The target is an Asgard archaeal molybdopterin synthase sulfur carrier subunit, a small protein that delivers sulfur for molybdenum cofactor synthesis. The binding site spreads across its strands and neighboring loops, mixing hydrophobic side chains with charged and polar ones.

Target sequence: MNVFVKLYATLRRFAPDDVELGGTFLVEIDTPTINGVLKSLGISAEQAKIIMVNGIRITDYNHNLSPNDTIVIFPPVGGG

The binder is an antibody Fv, starting from: VH: QVQLQQSGAELVKPGASVKLSCKASGYTLTDYQLHWVKQRPGQGLEWIGEIFPLIGFPNYNQIFEGKATLTVDKSSTTAYLQLSSLTSEDSAVYYCARYDFQLRGFDYWGQGTSVTVSS VL: DIVMTQSPSSLTVTAGEKVTMTCKSSQSFSKSSKKNVVDTWYQQIPGQPPKLLIYWPSARASGVPDRFTGSGSGTDFTLTISSVQAEDLAVYYCQNYDDDTNTFGVGTKLELK

Backbone model:
Amino acid sequence: MNVFVKLYATLRRFAPDDVELGGTFLVEIDTPTINGVLKSLGISAEQAKIIMVNGIRITDYNHNLSPNDTIVIFPPVGGG
Amino acid sequence: QVQLQQSGAELVKPGASVKLSCKASGYTLTDYQLHWVKQRPGQGLEWIGEIFPLIGFPNYNQIFEGKATLTVDKSSTTAYLQLSSLTSEDSAVYYCARYDFQLRGFDYWGQGTSVTVSS
Amino acid sequence: DIVMTQSPSSLTVTAGEKVTMTCKSSQSFSKSSKKNVVDTWYQQIPGQPPKLLIYWPSARASGVPDRFTGSGSGTDFTLTISSVQAEDLAVYYCQNYDDDTNTFGVGTKLELK
Repeated sequence: MNVFVKLYATLRRFAPDDVELGGTFLVEIDTPTINGVLKSLGISAEQAKIIMVNGIRITDYNHNLSPNDTIVIFPPVGGG
Repeated sequence: QVQLQQSGAELVKPGASVKLSCKASGYTLTDYQLHWVKQRPGQGLEWIGEIFPLIGFPNYNQIFEGKATLTVDKSSTTAYLQLSSLTSEDSAVYYCARYDFQLRGFDYWGQGTSVTVSS
Repeated sequence: DIVMTQSPSSLTVTAGEKVTMTCKSSQSFSKSSKKNVVDTWYQQIPGQPPKLLIYWPSARASGVPDRFTGSGSGTDFTLTISSVQAEDLAVYYCQNYDDDTNTFGVGTKLELK
């Protein structure tokens, strides 16, 4: 299943090398959940503090995703 | 009805700063990004940057870093574009636009604000 | 840097003609599963803000007549107007959202004779 991902701030280093700064990119996932996206990108739950699915904040990492959903991920704010 | 209402035309001197506003109504502000786009007279569209109002976190086109500052006031549902150290190259119409994550496009645009920098 | 190349730069046509314009991205949207492959089209009537016309993958925005058709994939995209009307006189811009540059094409100006 494919979803779109956008990474903010320090998380941008997990984006593919061919995605310019802060761009949205496709991710193919086997498990259609937030955890599935994080695993595919190598991002830990501690690094992914705020997660938005189609503009709505989601806190359940087992939240089910639909094809072509857009996932926006922010790190902890304020260094922490 | 979704509406992005932009502030009025600005006539400013070189070296000054200007702050443009974009008042959003008719939708939940924190569910969408707001973007800003520059258009010089007779020229095409140039992306300035984006802000996610829920977090207040801006992201800029590299060529506008240091020139543009994006902020949002959630209580007034108003986004702002501040332009600093103005030159004649900053004379343009500036649009705000709402980004829809499901459409992956700017589905609503403000009417634009004209900025004229003249000595 | 992504460069969006639109062709032609302008068209002068008579009402009822079919027109096709193209947009080409300098970056490949090839087999990289992590690339964003979104491309969109905007219409800007003189003196008005741009308006969303076509969004990914080729859907018409609300209120857009079915004479407008978007198509393409990878780096190559087209906008077709099957029978041009006077109200279609505008500049048409493509945009790529595969990174944070959000680069617009330079536009194709459509004029009616």

Numbering runs sequentially along each chain. Binder residues are marked VH or VL, and unmarked residues belong to the target. All structures and outcomes here are computed predictions, with nothing measured at the bench.

At the start, CDR-H2 covers Tyr8, Ile50, Met52 and Phe74, with VH Glu50 forming a salt bridge to Lys6. CDR-H3 lies against Phe4, Asn54, Thr70 and Val72, while VL meets the loop around Asp18 and Glu20. Each variant is built on the running best and compared with it.

VH R104K appears to have no effect on binding. Like arginine, lysine packs on Phe4 and hydrogen-bonds to Thr70 and the Asn68 backbone, suggesting that either long, positively charged donor serves here. VH Ile55 loses touch with Ile50, and the starting design remains the running best.

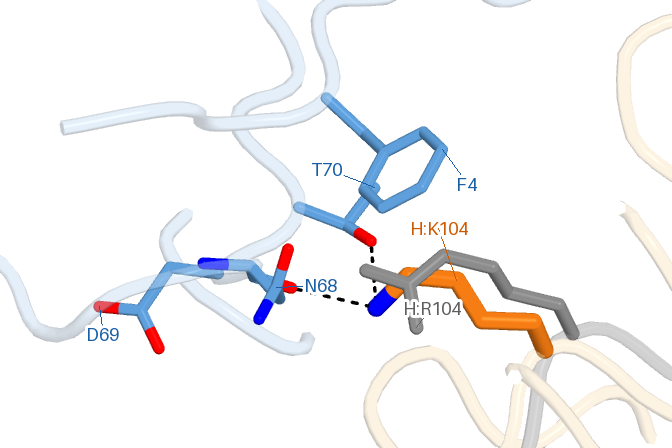
VH R104K beside Phe4, Asn68 and Thr70, with the old side chain gray, the new one orange and target residues blue. Throughout, dashed lines are the polar contacts of just the one model drawn; a bond that most other predictions lack is treated as absent in the text.

With VH E50D, the predicted hold on the target is looser. Glutamate pairs with Lys6 and hydrogen-bonds to Tyr8. Aspartate offers the same charge on a shorter arm, but this variant has no reliable modelled pose to show what goes amiss. It is dropped.

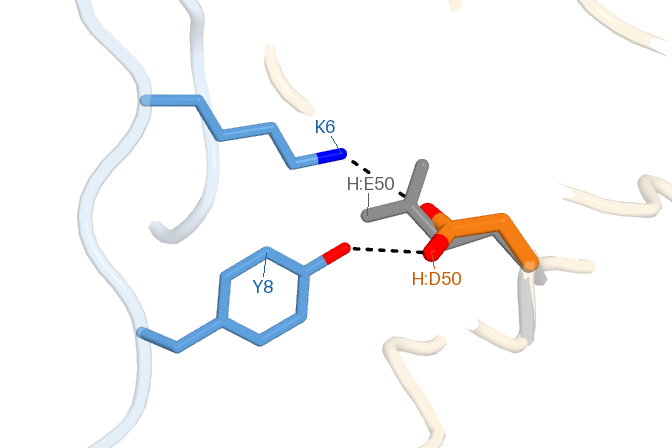
VH E50D near Lys6 and Tyr8.

Together, VH F52M, F57E and R104K are expected to raise affinity. VH Met52 keeps the phenylalanine's packing on the target's Met52 and Phe74 and adds Tyr8. VH Glu57 gives up Phe74 but stays against Tyr8 and Ala9, gaining a hydrogen bond to the Ala9 backbone and a salt bridge with Arg12. An acid plausibly suits this polar rim of the hydrophobic patch. The lysine was neutral alone, which points toward the CDR-H2 pair without separating them. All three carry forward.

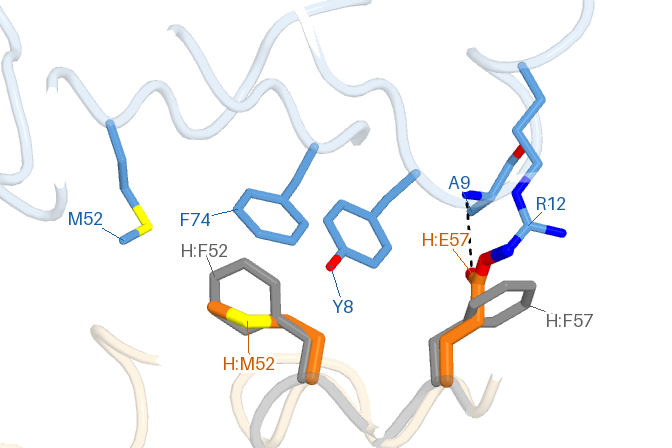
VH F57E and F52M among Tyr8, Ala9, Arg12, Met52 and Phe74, with the old binder laid onto the new pose.

What VH K104Y does, in the prediction, is sharply reduce binding. No dependable pose emerges, but a rigid, uncharged ring probably cannot copy the way lysine lies along Phe4 while reaching Asn68 and Thr70. Lysine stays.

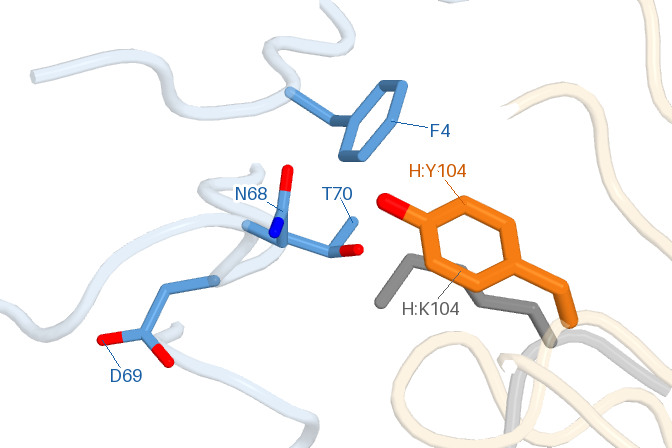
VH K104Y by Phe4, Asn68 and Thr70, with the variant laid onto the earlier design's pose.

VL D100G appears to improve binding. In the running best, this aspartate pairs with Lys6 and packs on Gly23, whereas glycine only brushes Leu21, Gly22 and Gly23. Lost contacts do not explain a gain, though a side chain may be awkward so close to the target's loop. This becomes the running best.

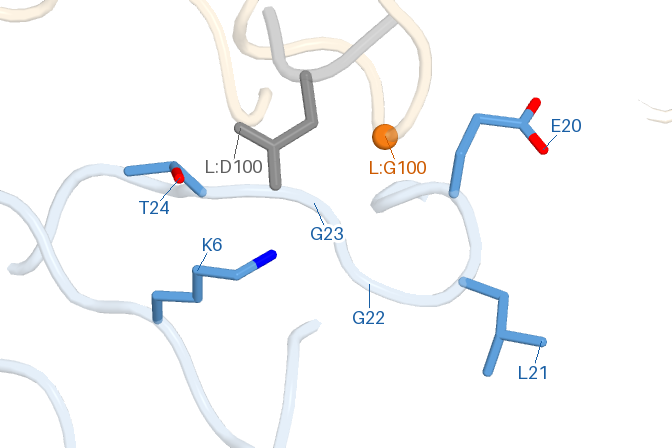
VL D100G beside Lys6 and the loop from Glu20 to Thr24.

Combining VH L54I with VL K31Y loosens the predicted hold. Isoleucine packs on Ile50 and Phe74 as leucine does, and neither residue at VL 31 makes steady contact. VH Thr30 loses a hydrogen bond to Arg57, which may contribute, but neither mutation can be singled out. Both are discarded.

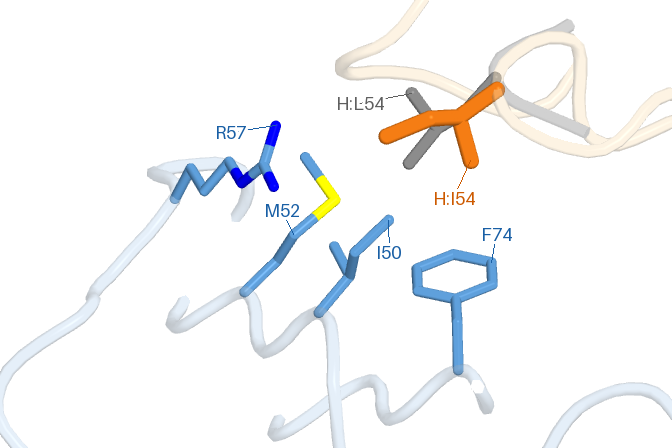
VH L54I near Ile50, Met52, Arg57 and Phe74.

VH T30S and F101M with VL D99M are expected to leave affinity about the same. Serine loses threonine's bond to Arg57. VH Met101 keeps the packing on Thr70 and Val72 and the backbone bond to Thr70, exchanging the target's Met52 for Asn54 and Gly55. VL Met99 packs on Asp18 and Val19 and bonds backbone to backbone with Glu20, which aspartate scarcely reached. Gains and losses may cancel, and the running best stands.

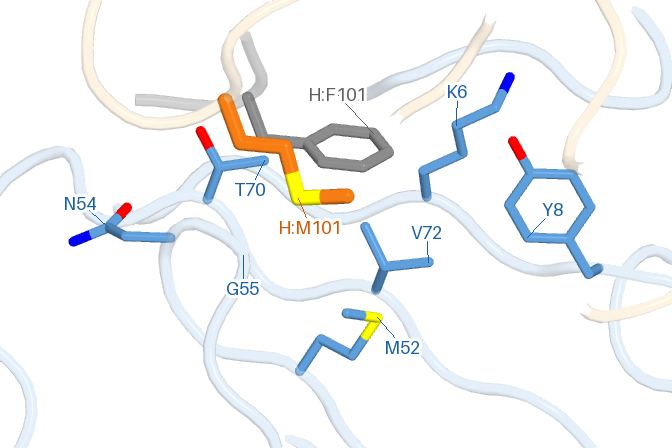
VH F101M near Met52, Asn54, Gly55, Thr70 and Val72.

The computed effect of VH D31P with E57S is to reduce binding. Proline trades a salt bridge with Arg57 for packing on Gly55. Serine merely grazes Tyr8, giving up both Arg12 and the Ala9 backbone. Removing the acidic partners of these arginines is a likely cause, although the shares are unknown. Neither mutation is kept.

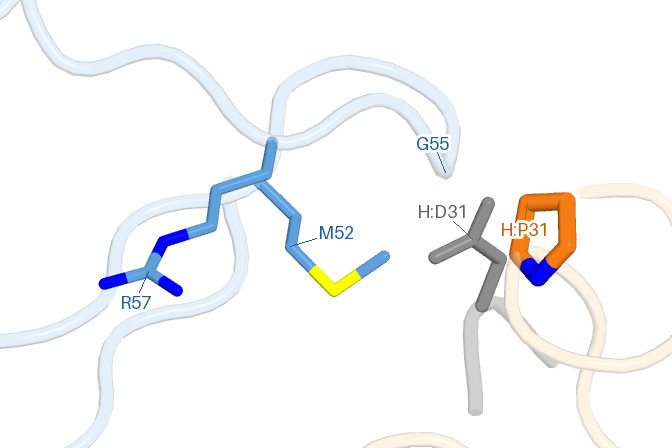
VH D31P near Met52, Gly55 and Arg57.

VH I55L appears to impair binding, so isoleucine stays. Both isomers pack on Tyr8, Phe74 and Val77, but with leucine, VH Met52 loses the target's Met52 and VH Lys104 loses its bond to Asn68. Moving the side chain's branch point may shift how the whole binder sits.

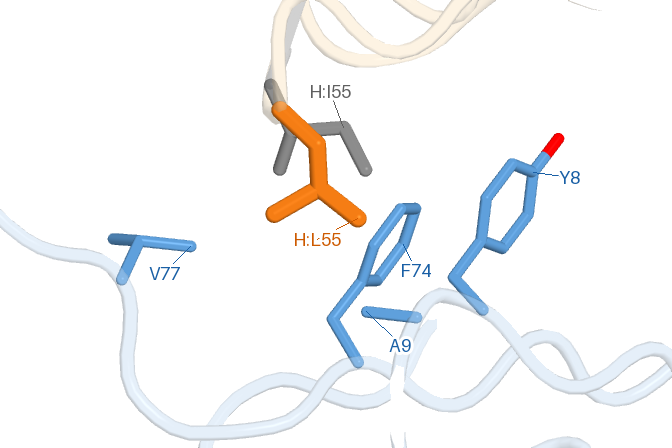
VH I55L against Tyr8, Ala9, Phe74 and Val77.

After VH K104L, the modelled hold is far looser, and the binder cannot be placed with confidence. Leucine could in principle pack on Phe4, but its side chain cannot hydrogen-bond to Asn68 or Thr70. Taken with arginine and tyrosine, this suggests the position needs length, flexibility and a positive tip. Lysine is retained.

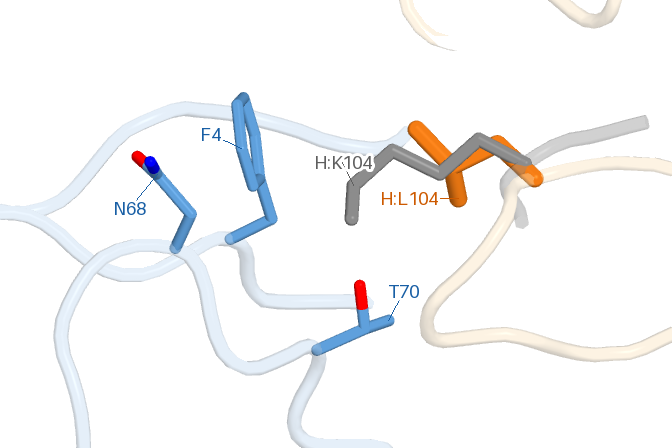
VH K104L beside Phe4, Asn68 and Thr70.

VH F101V with VL W56Y and D98N is expected to lower affinity greatly, and the set is rejected. VH Phe101 covers Met52, Thr70 and Val72, VL Trp56 rests on Phe4 and Asn68, and VL Asp98 has no steady partner. Shrinking both large residues could leave gaps, but without a trustworthy pose or separate tests, that remains a guess.

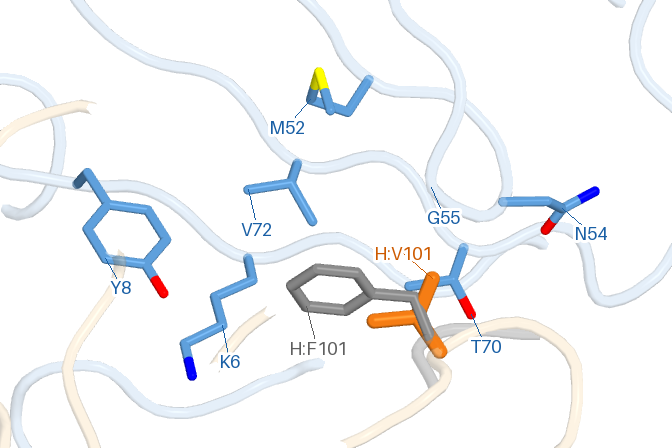
VH F101V near Met52, Asn54, Gly55, Thr70 and Val72.

Tried on the current running best, VH E50D is again predicted to reduce binding. This time there is a pose, in which aspartate keeps the Lys6 salt bridge and adds a hydrogen bond to Tyr8. The contacts therefore do not explain the loss. Glutamate, preferred in both backgrounds, stays.

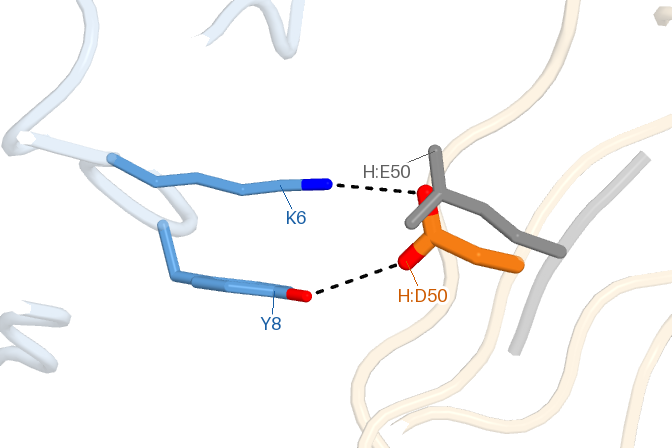
VH E50D with Lys6 and Tyr8.

VH Q102T appears to impair binding and is set aside. Glutamine packs on Asn54, which threonine hardly reaches, while VL Lys31 gains a backbone bond to Asp18. The cost could lie in the lost packing or in how a side chain branched near the backbone fits CDR-H3.

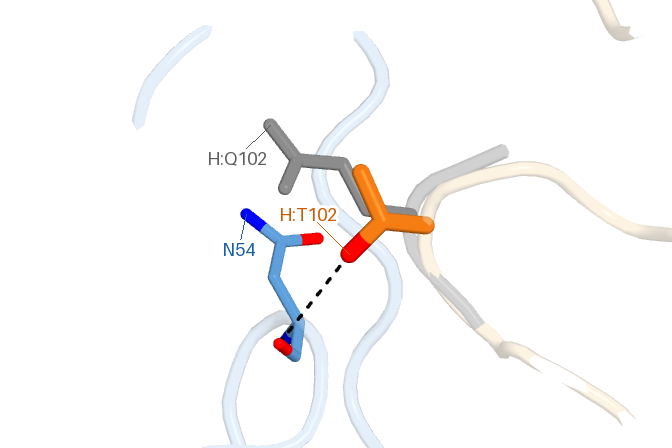
VH Q102T beside Asn54.

With VH D100N and Q102G together, the predicted hold is tighter. Neither residue at VH 100 makes steady contact, glycine only skims Asn54, and VH Glu50 loses its salt bridge. Lost Asn54 packing alone therefore seems a poor explanation for the threonine result. Glycine's flexibility or the removed charge may help the loop settle, though the contacts show no cause. Both mutations join the running best.

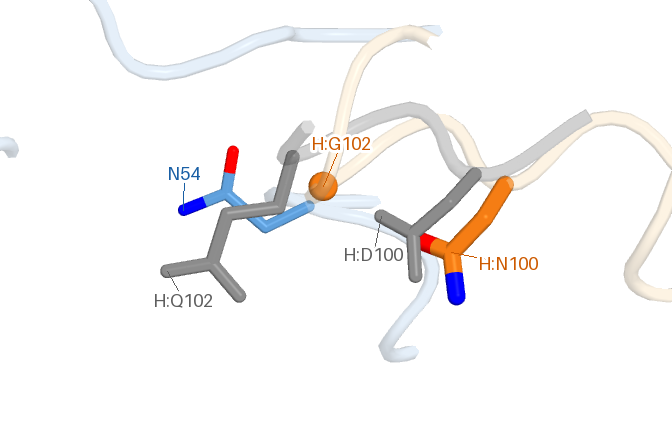
VH Q102G and D100N near Asn54.

VH D31L with VL F29P and S30K is expected to lower affinity. Leucine packs on the target's Met52 but forfeits the Arg57 salt bridge, and VH Thr30 lets go of Arg57 too. Neither new VL residue makes steady contact. As with proline at VH 31, abandoning Arg57 is a plausible but unisolated cause. The running best is unchanged.

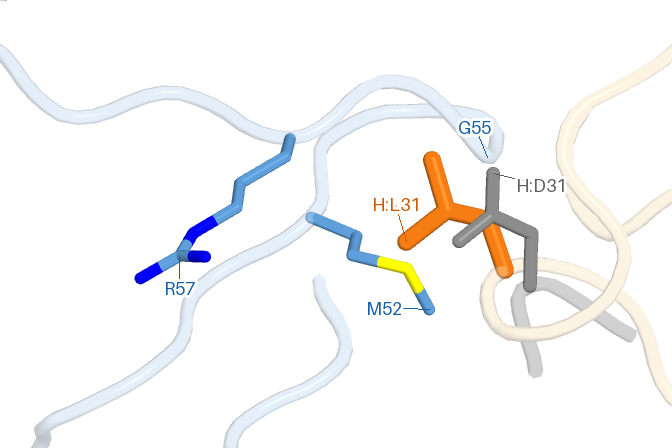
VH D31L near Met52, Gly55 and Arg57.

What VH G102L and VL G100P do, by computation, is reduce binding. Leucine restores packing on Asn54 and VH Glu50 regains Lys6, while proline loses glycine's faint touch on Gly23 and Thr24. Either substitution could restrict a loop that benefits from freedom, so the added contacts may come at a price. Both glycines stay.

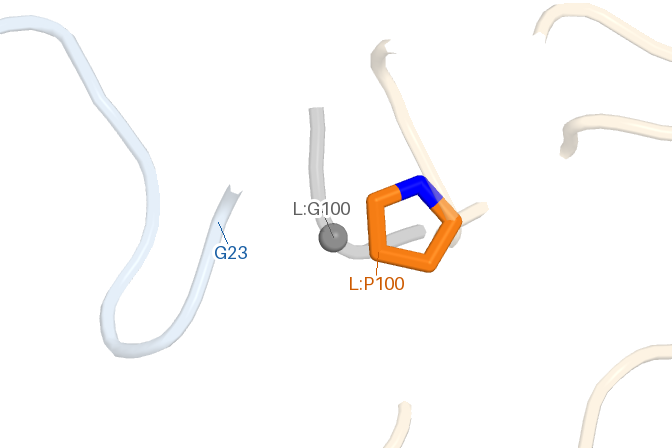
VL G100P beside Gly23.

VH Q33E with VL K34Y and D99N appears to improve binding. VH Glu33 preserves glutamine's hydrogen bond to Tyr8 and adds a salt bridge to Lys6, which VH Glu50 also regains. VL Asn99 packs on Val19 and Glu20 and bonds to the Glu20 backbone, perhaps because a neutral amide approaches this acidic loop more easily than aspartate. VL 34 has no steady contact before or after. The credit cannot be divided, and all three are kept.

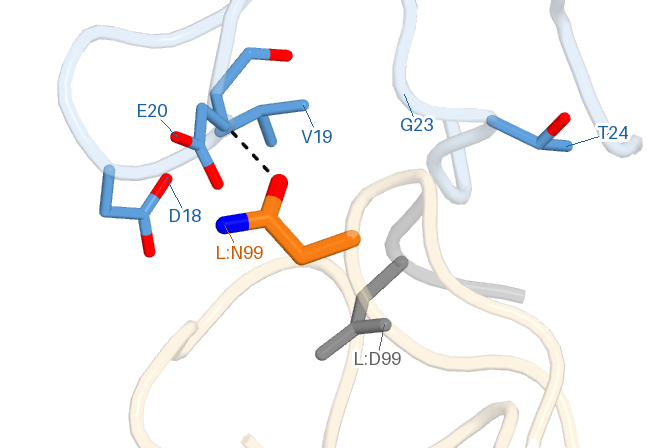
VL D99N beside Asp18, Val19, Glu20, Gly23 and Thr24.

That variant is the overall best, with a confidently modelled interface and far stronger predicted binding than the start. It carries VH Q33E, F52M, F57E, D100N, Q102G and R104K, plus VL K34Y, D99N and D100G.

Final sequence: VH: QVQLQQSGAELVKPGASVKLSCKASGYTLTDYELHWVKQRPGQGLEWIGEIMPLIGEPNYNQIFEGKATLTVDKSSTTAYLQLSSLTSEDSAVYYCARYNFGLKGFDYWGQGTSVTVSS VL: DIVMTQSPSSLTVTAGEKVTMTCKSSQSFSKSSYKNVVDTWYQQIPGQPPKLLIYWPSARASGVPDRFTGSGSGTDFTLTISSVQAEDLAVYYCQNYDNGTNTFGVGTKLELK

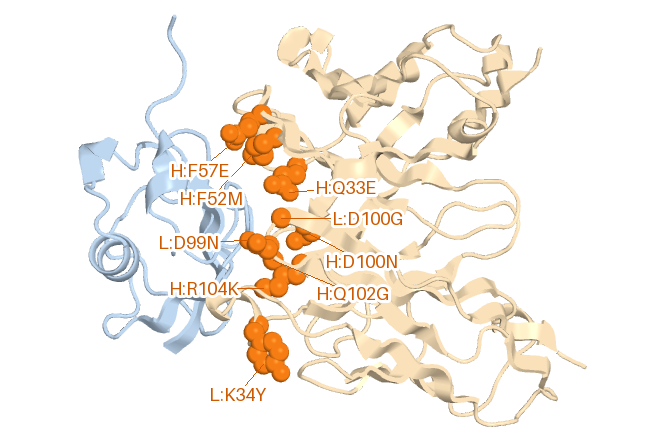
The final complex, with the target pale blue, the binder pale orange and side chains that differ from the start as orange spheres.

For this target, the predictions favor a hydrophobic center bordered by matched charges. VH Met52, Leu54 and Ile55 cover the patch formed by Tyr8, Ile50, Phe74 and Val77, where even swapping isomers can cost. A sizeable hydrophobic residue at VH 101, phenylalanine or perhaps methionine, covers Thr70 and Val72. Acids face the basic residues: glutamates at VH 33 and 50 for Lys6, glutamate at VH 57 for Arg12, and aspartate at VH 31, assisted by VH Thr30, for Arg57.

The clearest preference is for lysine or arginine at VH 104, packing on Phe4 and bonding to Asn68 and Thr70. Near the loop from Asp18 to Thr24, the favored design has a neutral residue at VL 99 and glycine at VL 100, and it also has glycine at VH 102, facing Asn54. Choices resting on grouped mutations are less certain. The predictions argue against tyrosine or leucine at VH 104, aspartate at VH 50, leucine at VH 55, threonine at VH 102, and combinations that strip the target's arginines of their acidic partners.